Client: The target is an RNA polymerase sigma-70 factor of the ECF subfamily, from Streptomycetaceae, possibly just one domain: METSTTGDRIPAEAVQILEALLNSDEPVHRALLAQIPHLRVTGRCTCSCASIDFGLDRSLVPAAAPSGNPVAEATVVDADGEPVGGVLVFAYDGYLSNLEVYAWGDDQISHLPSPDRLH

My starting minibinder is: SIKKRIKKLANRLIRTVNITLEEFIRTLESIFKSMKDFGYGIDSEDFKEFLKELIDEYLEYRAQQ

In silico complex, binder last:
């Protein structure tokens, strides 16, 4: 009864990242793209990193076919074009599950990168 | 060092992501290849030994769960 209002809508920055990484002709990616409007934040990293856990009402949108994880990934570059980390997208049971943001060095990436910084 | 960078990610994946062993290995190998492509590579034999250490950490953590 309360499932349609659990969690906040995902940040616009997360939508932009997911759309950039899942923008392909693969049927799995197309199915996952359709899930994005239904995603809610259900958790965050306890370590101050930018990673986000997703939830959604699975009755509103079909599952993607199985494809293994991560379903998408990219390298994060800084303003100078230097690689500083990466992003990974995971799905379970055919539904988007989490966006992981990690750093290559000791410093964490504490903000979602712009899609322009994804290579 | 390169190993420090990969180890930080591995610890995050082990503890914060519901990742299978197969996915864990594939993810680390993919990241290693990406780092090599950007000039951050390490020796392939050294990476294999390091990966075995990370697999042991994965298995040890999962045994505690």
């Amino acid at each position: 009864m309360e499932t349609s209002t659990t969690g906040d809508r995902i940040p616009a920055e997360a939508v932009q990242i997911l759309e950039a990484l899942l923008n392909s002709d693969e049927p799995v990616h197309r199915a996952l793209l359709a899930q994005i409007p239904h995603l809610r934040v259900t958790g965050r990293c306890t370590c101050s990193c930018a990673s986000i856990d997703f939830g959604l009402d699975r009755s509103l949108v079909p599952a993607a076919a199985p494809s293994g994880n991560p379903v998408a990934e990219a390298t994060v570059v800084d303003a100078d074009g230097e690689p500083v980390g990466g992003v990974l997208v995971f799905a379970y049971d055919g539904y988007l599950s989490n966006l992981e943001v990690y750093a290559w060095g000791d410093d964490q990436i504490s903000h979602l990168p712009s899609p322009d910084r994804l290579h | 060092s390169i190993k420090k960078r990969i180890k930080k990610l591995a610890n995050r994946l082990i503890r914060t992501v519901n990742i299978t062993l197969e996915e864990f290995i594939r993810t680390l190998e993919s990241i290693f290849k990406s780092m090599k492509d950007f000039g951050y590579g390490i020796d392939s034999e050294d990476f294999k030994e390091f990966l075995k250490e990370l697999i042991d950490e994965y298995l040890e953590y999962r045994a505690q769960q």

Where does it sit?

Consultant: Against target strands carrying E73, T75, F90, Y92, E100 and Y102, flanked by loops bearing N69 and W104. The binder mainly uses its first two helices and the loops after them. All structures and outcomes here come from a computational model, so they are plausible but untested. We compare each mutant with the best design so far, the reference.

Client: What about Y40F? The binder's Y40, in a loop, rests against target W104.

Consultant: It is predicted to be tolerated, with no gain. F40 still touches W104, so the hydroxyl seems dispensable. The starting design remains the reference.

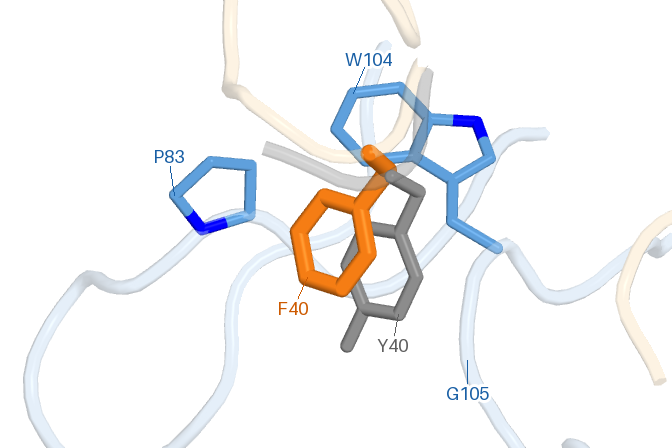
Y40F near target P83, W104 and G105, with the old binder overlaid on the new pose; old side chains are gray, new ones orange and target residues blue. Here and below, any dashes link polar atoms that lie close in one sampled model; only those that persist from model to model count as bonds in the text.

Client: And R12K/E23V/F38G? Binder R12 forms a salt bridge with target E100, E23 hydrogen-bonds to N69, and F38 touches T75, P83 and W104.

Consultant: This is a far poorer predicted binder, and it cannot be placed reliably on the target. Shortening the cation, removing a hydrogen-bond acceptor and putting flexible glycine in a helix could each contribute.

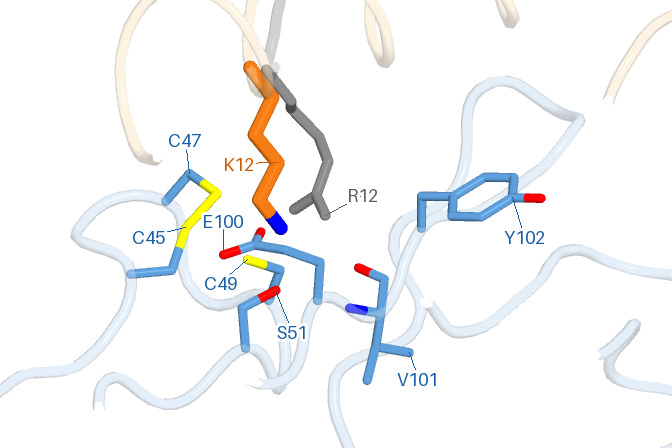
R12K overlaid on the earlier design's pose, near target S51, E100 and Y102.

Client: R12P/Y40F changes the binder's partners for E100 and W104. How does it fare?

Consultant: It is expected to hurt, and the binding position is uncertain. Since Y40F alone is neutral, suspicion falls on proline, which removes the charge and probably distorts helix 1.

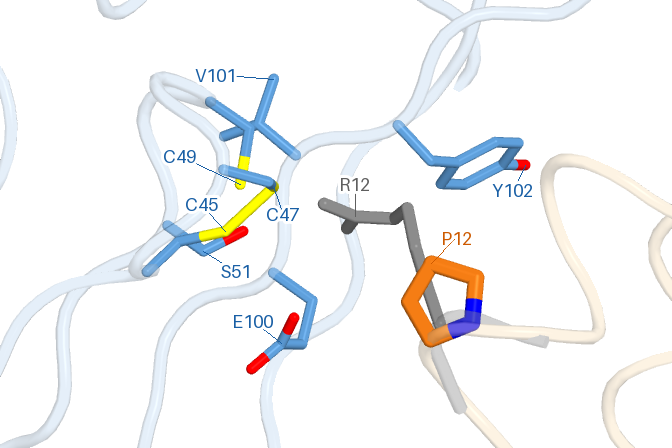
R12P overlaid on the earlier design's pose, near target S51, E100 and Y102.

Client: Suppose F38E alone replaces the helix 2 ring that meets target T75, P83 and W104.

Consultant: Predicted binding is about the same, so the reference stands. E38 loses T75 but still reaches P83 and W104, perhaps through its methylene groups.

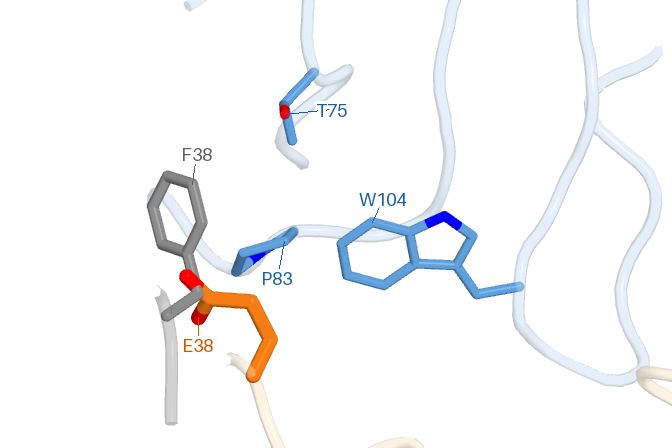
F38E beside target T75, P83 and W104.

Client: What of E23D? Binder E23, in helix 2, hydrogen-bonds to target N69, including its backbone.

Consultant: That substitution is predicted to be advantageous and enters the reference. D23 makes the same kinds of contact, so contacts alone don't explain the gain. A shorter carboxylate side chain may give up less flexibility on binding.

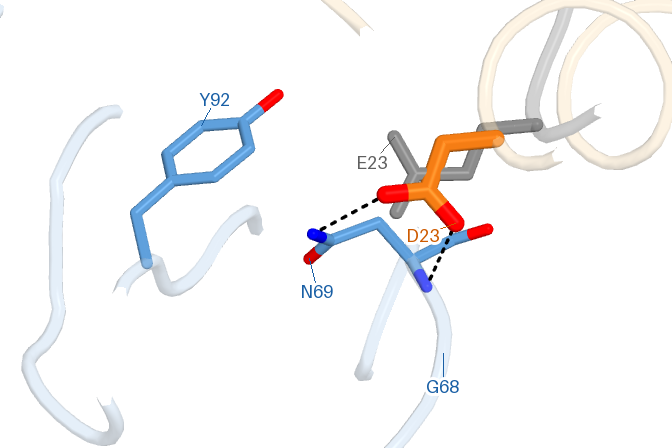
E23D beside target G68, N69 and Y92.

Client: And D43K, at a binder loop residue with no lasting target contact?

Consultant: The charge reversal is predicted to be tolerated, without benefit. K43 also stays clear of the target, and we keep D43.

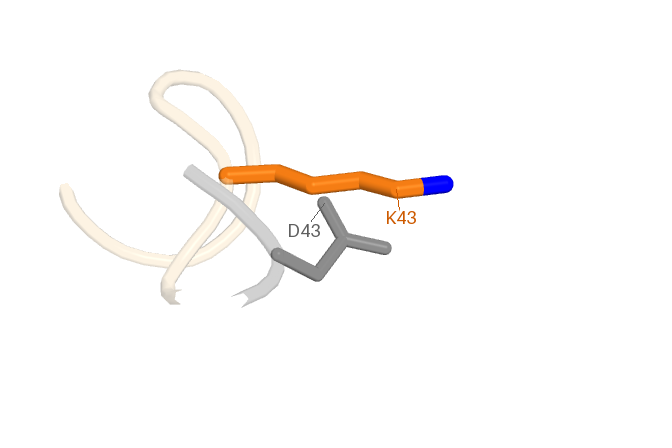
D43K, with no target residue near enough to show.

Client: How about F38P? In this reference, F38 touches target H119 as well as T75, P83 and W104.

Consultant: The mutant is expected to be a weaker binder. P38 has no consistent target contact, and other contacts shift, with binder K8 leaving C47 and V17 leaving Y92. Given that glutamate is accepted here, the likely trouble is proline disturbing helix 2 and failing to reach the target.

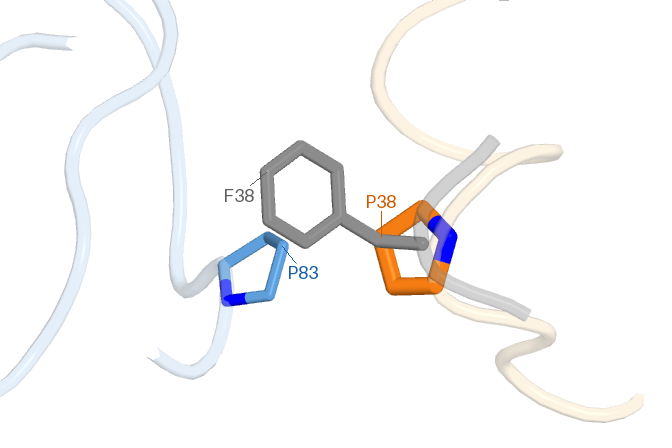
F38P near target P83, with the old binder overlaid on the new pose.

Client: D23T replaces the aspartate that hydrogen-bonds to target N69. What happens?

Consultant: It is predicted to be damaging. T23 touches N69 and F90, but the hydrogen bonds to N69 disappear, as does the one from binder S34 to T75. This loop seems to prefer a carboxylate, which both glutamate and aspartate supply.

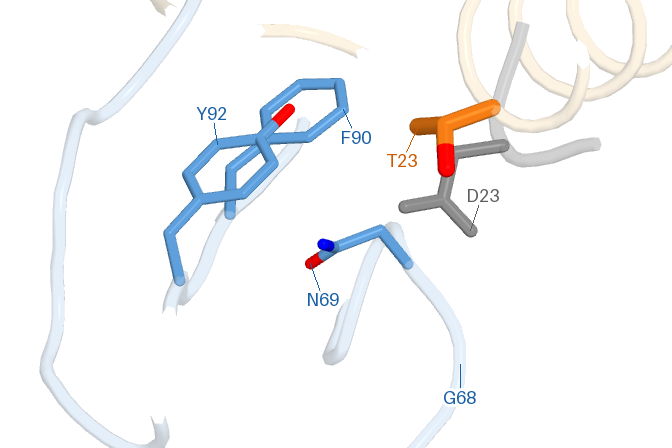
D23T among target G68, N69, F90 and Y92.

Client: Consider R5N/N18R. Binder R5, in helix 1, touches A103 and Q108 and hydrogen-bonds to the backbone of G105 and D106. Loop residue N18 has no persistent contact in this reference.

Consultant: The pair is expected to help, and both substitutions are carried forward. N5 retains A103 and the G105 hydrogen bond, while R18 finds no stable partner. Contacts actually thin out, leaving the gain unexplained, and neither substitution can be credited alone.

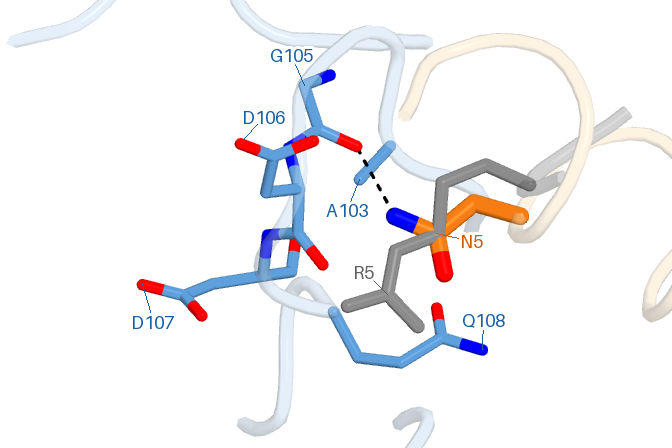
R5N beside target A103, G105, D106 and Q108.

Client: What about S30K/I31Y in helix 2? S30 hydrogen-bonds to target E73, and I31 lies against Y102.

Consultant: That is expected to be a much weaker binder. K30 does form a salt bridge with E73, and Y31 touches Y102 and W104. However, binder I2 loses W104, N5 loses A103, and D23 loses its bond to the N69 backbone. The added bulk may push the binder out of position, outweighing the local gains.

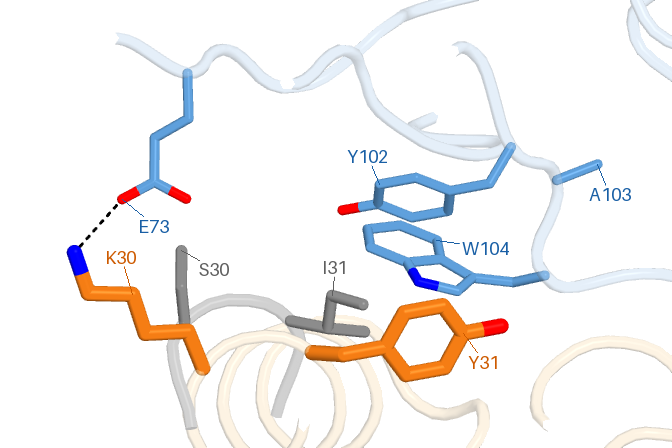
I31Y and S30K beside target E73, Y102 and W104.

Client: And R12F/D23T? Binder R12 now forms salt bridges with target D53 and E100, while D23 hydrogen-bonds to N69.

Consultant: The combination is predicted to be severely damaging. F12 touches C45 and E100 but cannot pair with a charge, and T23 again meets N69 and F90 without hydrogen bonding. D23T already hurts in an earlier background, and a nonpolar ring beside acidic residues probably adds to the cost.

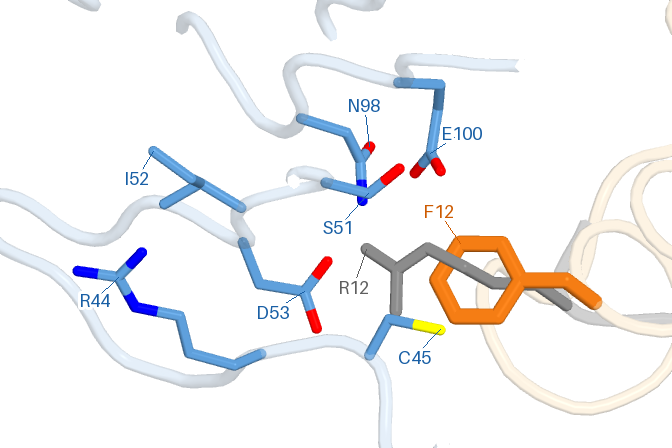
R12F among target C45, D53, N98 and E100.

Client: L13I alters a helix 1 residue touching target F90 and E100. Does it matter?

Consultant: Hardly: it is predicted to be tolerated, and we keep leucine. I13 holds both contacts, suggesting that either hydrophobic shape fits.

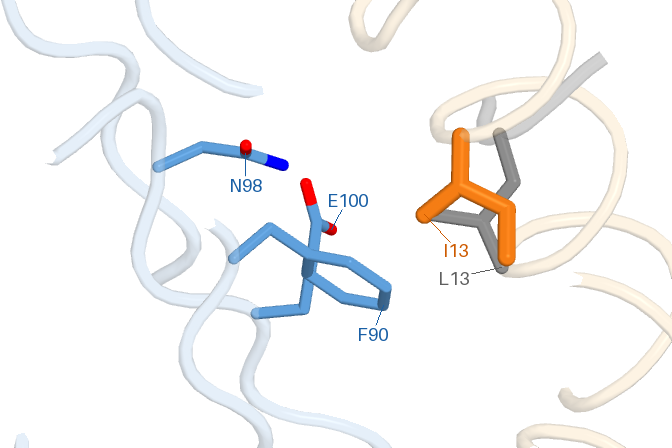
L13I beside target F90, N98 and E100.

Client: How does I2W/N5H/I31S do? Binder I2 touches W104, N5 meets A103 and the G105 backbone, and I31 touches Y102.

Consultant: It is a poorer predicted binder. W2 makes no lasting contact, H5 shifts to hydrogen-bond with the W104 backbone, and S31 hydrogen-bonds to Y102. Binder S1 also loses its backbone bond to D106. Reduced hydrophobic contact with W104 and Y102 may be responsible, though the substitutions cannot be separated.

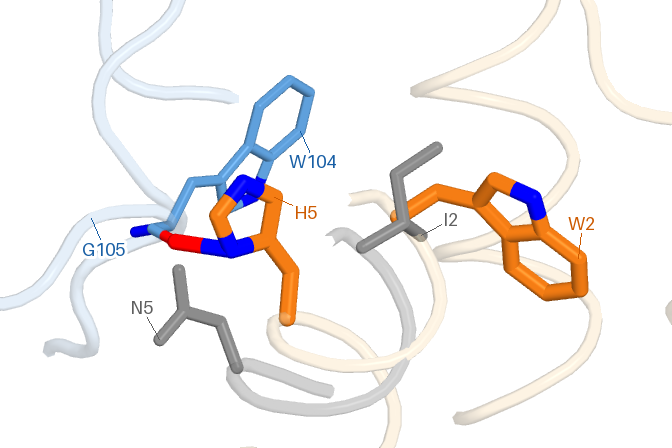
N5H and I2W near target W104 and G105, with the old binder overlaid on the new pose.

Client: What if Y40Q removes the binder ring that leans on target W104?

Consultant: Little change in binding is expected, and Y40 stays. Q40 has no regular target contact, so that ring appears to contribute little.

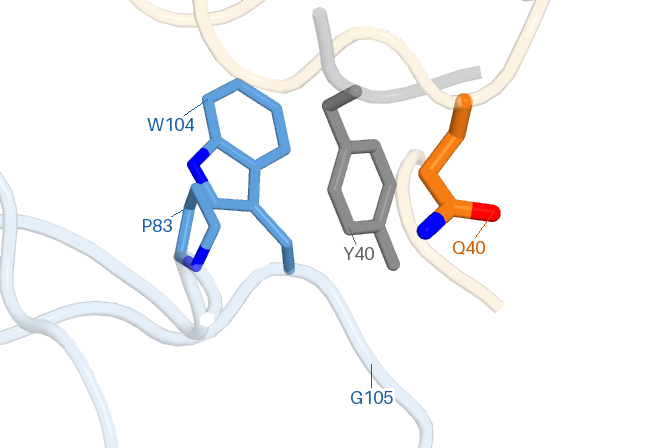
Y40Q near target P83, W104 and G105.

Client: And F38N, at the binder position touching T75, P83 and W104?

Consultant: It is predicted to be tolerated, leaving the reference unchanged. Like glutamate, N38 keeps P83 and W104 and loses T75. Aromatic character seems optional here.

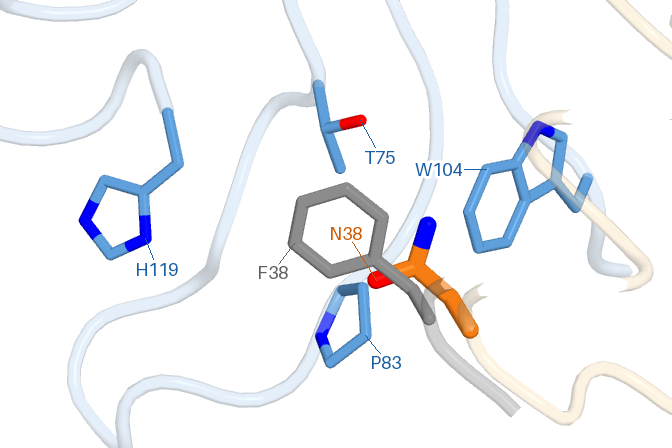
F38N among target T75, P83, W104 and H119.

Client: What about I2P? That isoleucine begins helix 1 and touches target W104.

Consultant: This mutant is a better predicted binder and becomes the reference. P2 keeps the W104 contact. Proline is well suited to a helix's first turn, where its missing amide hydrogen costs little, and its ring may sit comfortably against tryptophan.

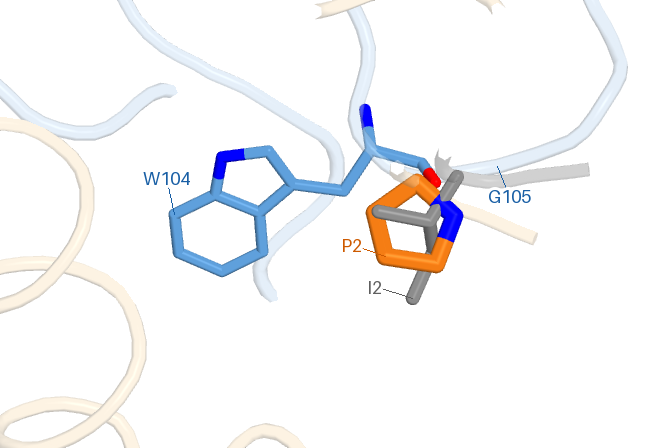
I2P beside target W104 and G105.

Client: And V17S/R26Y/S44K? Binder loop residue V17 touches Y92, R26 in helix 2 touches G68, and S44 in helix 3 has no sustained contact.

Consultant: Together they are expected to help, and all are kept. S17 adds a hydrogen bond to Y92, Y26 rests against P70, and K44 stays free. Binder R18 gains a salt bridge with D93, while K8 and R12 pick up C47 and C45. The new polar contacts and the tyrosine–proline pairing are plausible causes, but none is isolated.

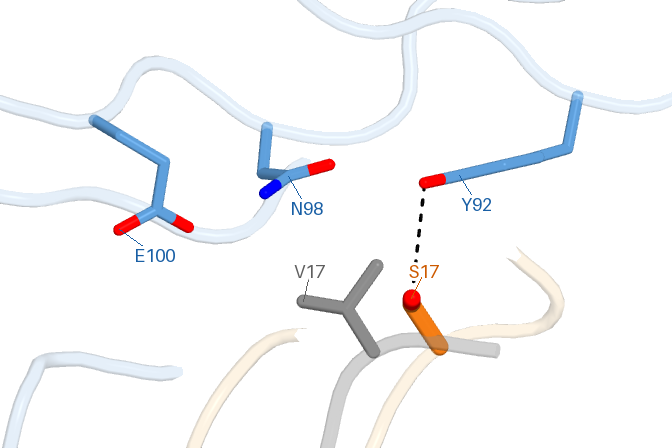
V17S near target Y92, N98 and E100.

Client: Which design comes out best overall?

Consultant: That one, carrying I2P/R5N/V17S/N18R/E23D/R26Y/S44K. It is a far better predicted binder than the start, with a confidently modelled interface. Its sequence is: SPKKNIKKLANRLIRTSRITLEDFIYTLESIFKSMKDFGYGIDKEDFKEFLKELIDEYLEYRAQQ

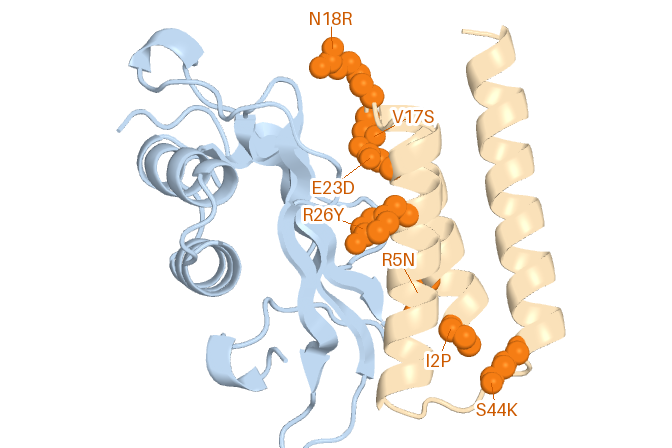
The final complex, with the target pale blue, the binder pale orange and side chains that differ from the start as orange spheres.

Client: So what does this target want from a binder?

Consultant: The predictions favor a hydrophobic center, with binder L9 and I31 against target Y102, L13 and I19 against F90, and M35 against W104. Of those, only position 13 is varied alone, and isoleucine serves equally well there.

Around that center, they favor a carboxylate at 23 for target N69, preferably aspartate, and proline at 2 beside W104. Arginine at 12, paired with E100, looks worth keeping, although it is only ever replaced alongside other changes. Binder N5 by the G105 backbone, S17 by Y92, R18 by D93 and Y26 by P70 are supported only in combination. Positions 38 and 40 accept polar residues, and 43 accepts a charge reversal.

The predictions argue against proline at 38 and probably 12, threonine at 23, and enlarging 30 and 31 together, even when that adds a salt bridge.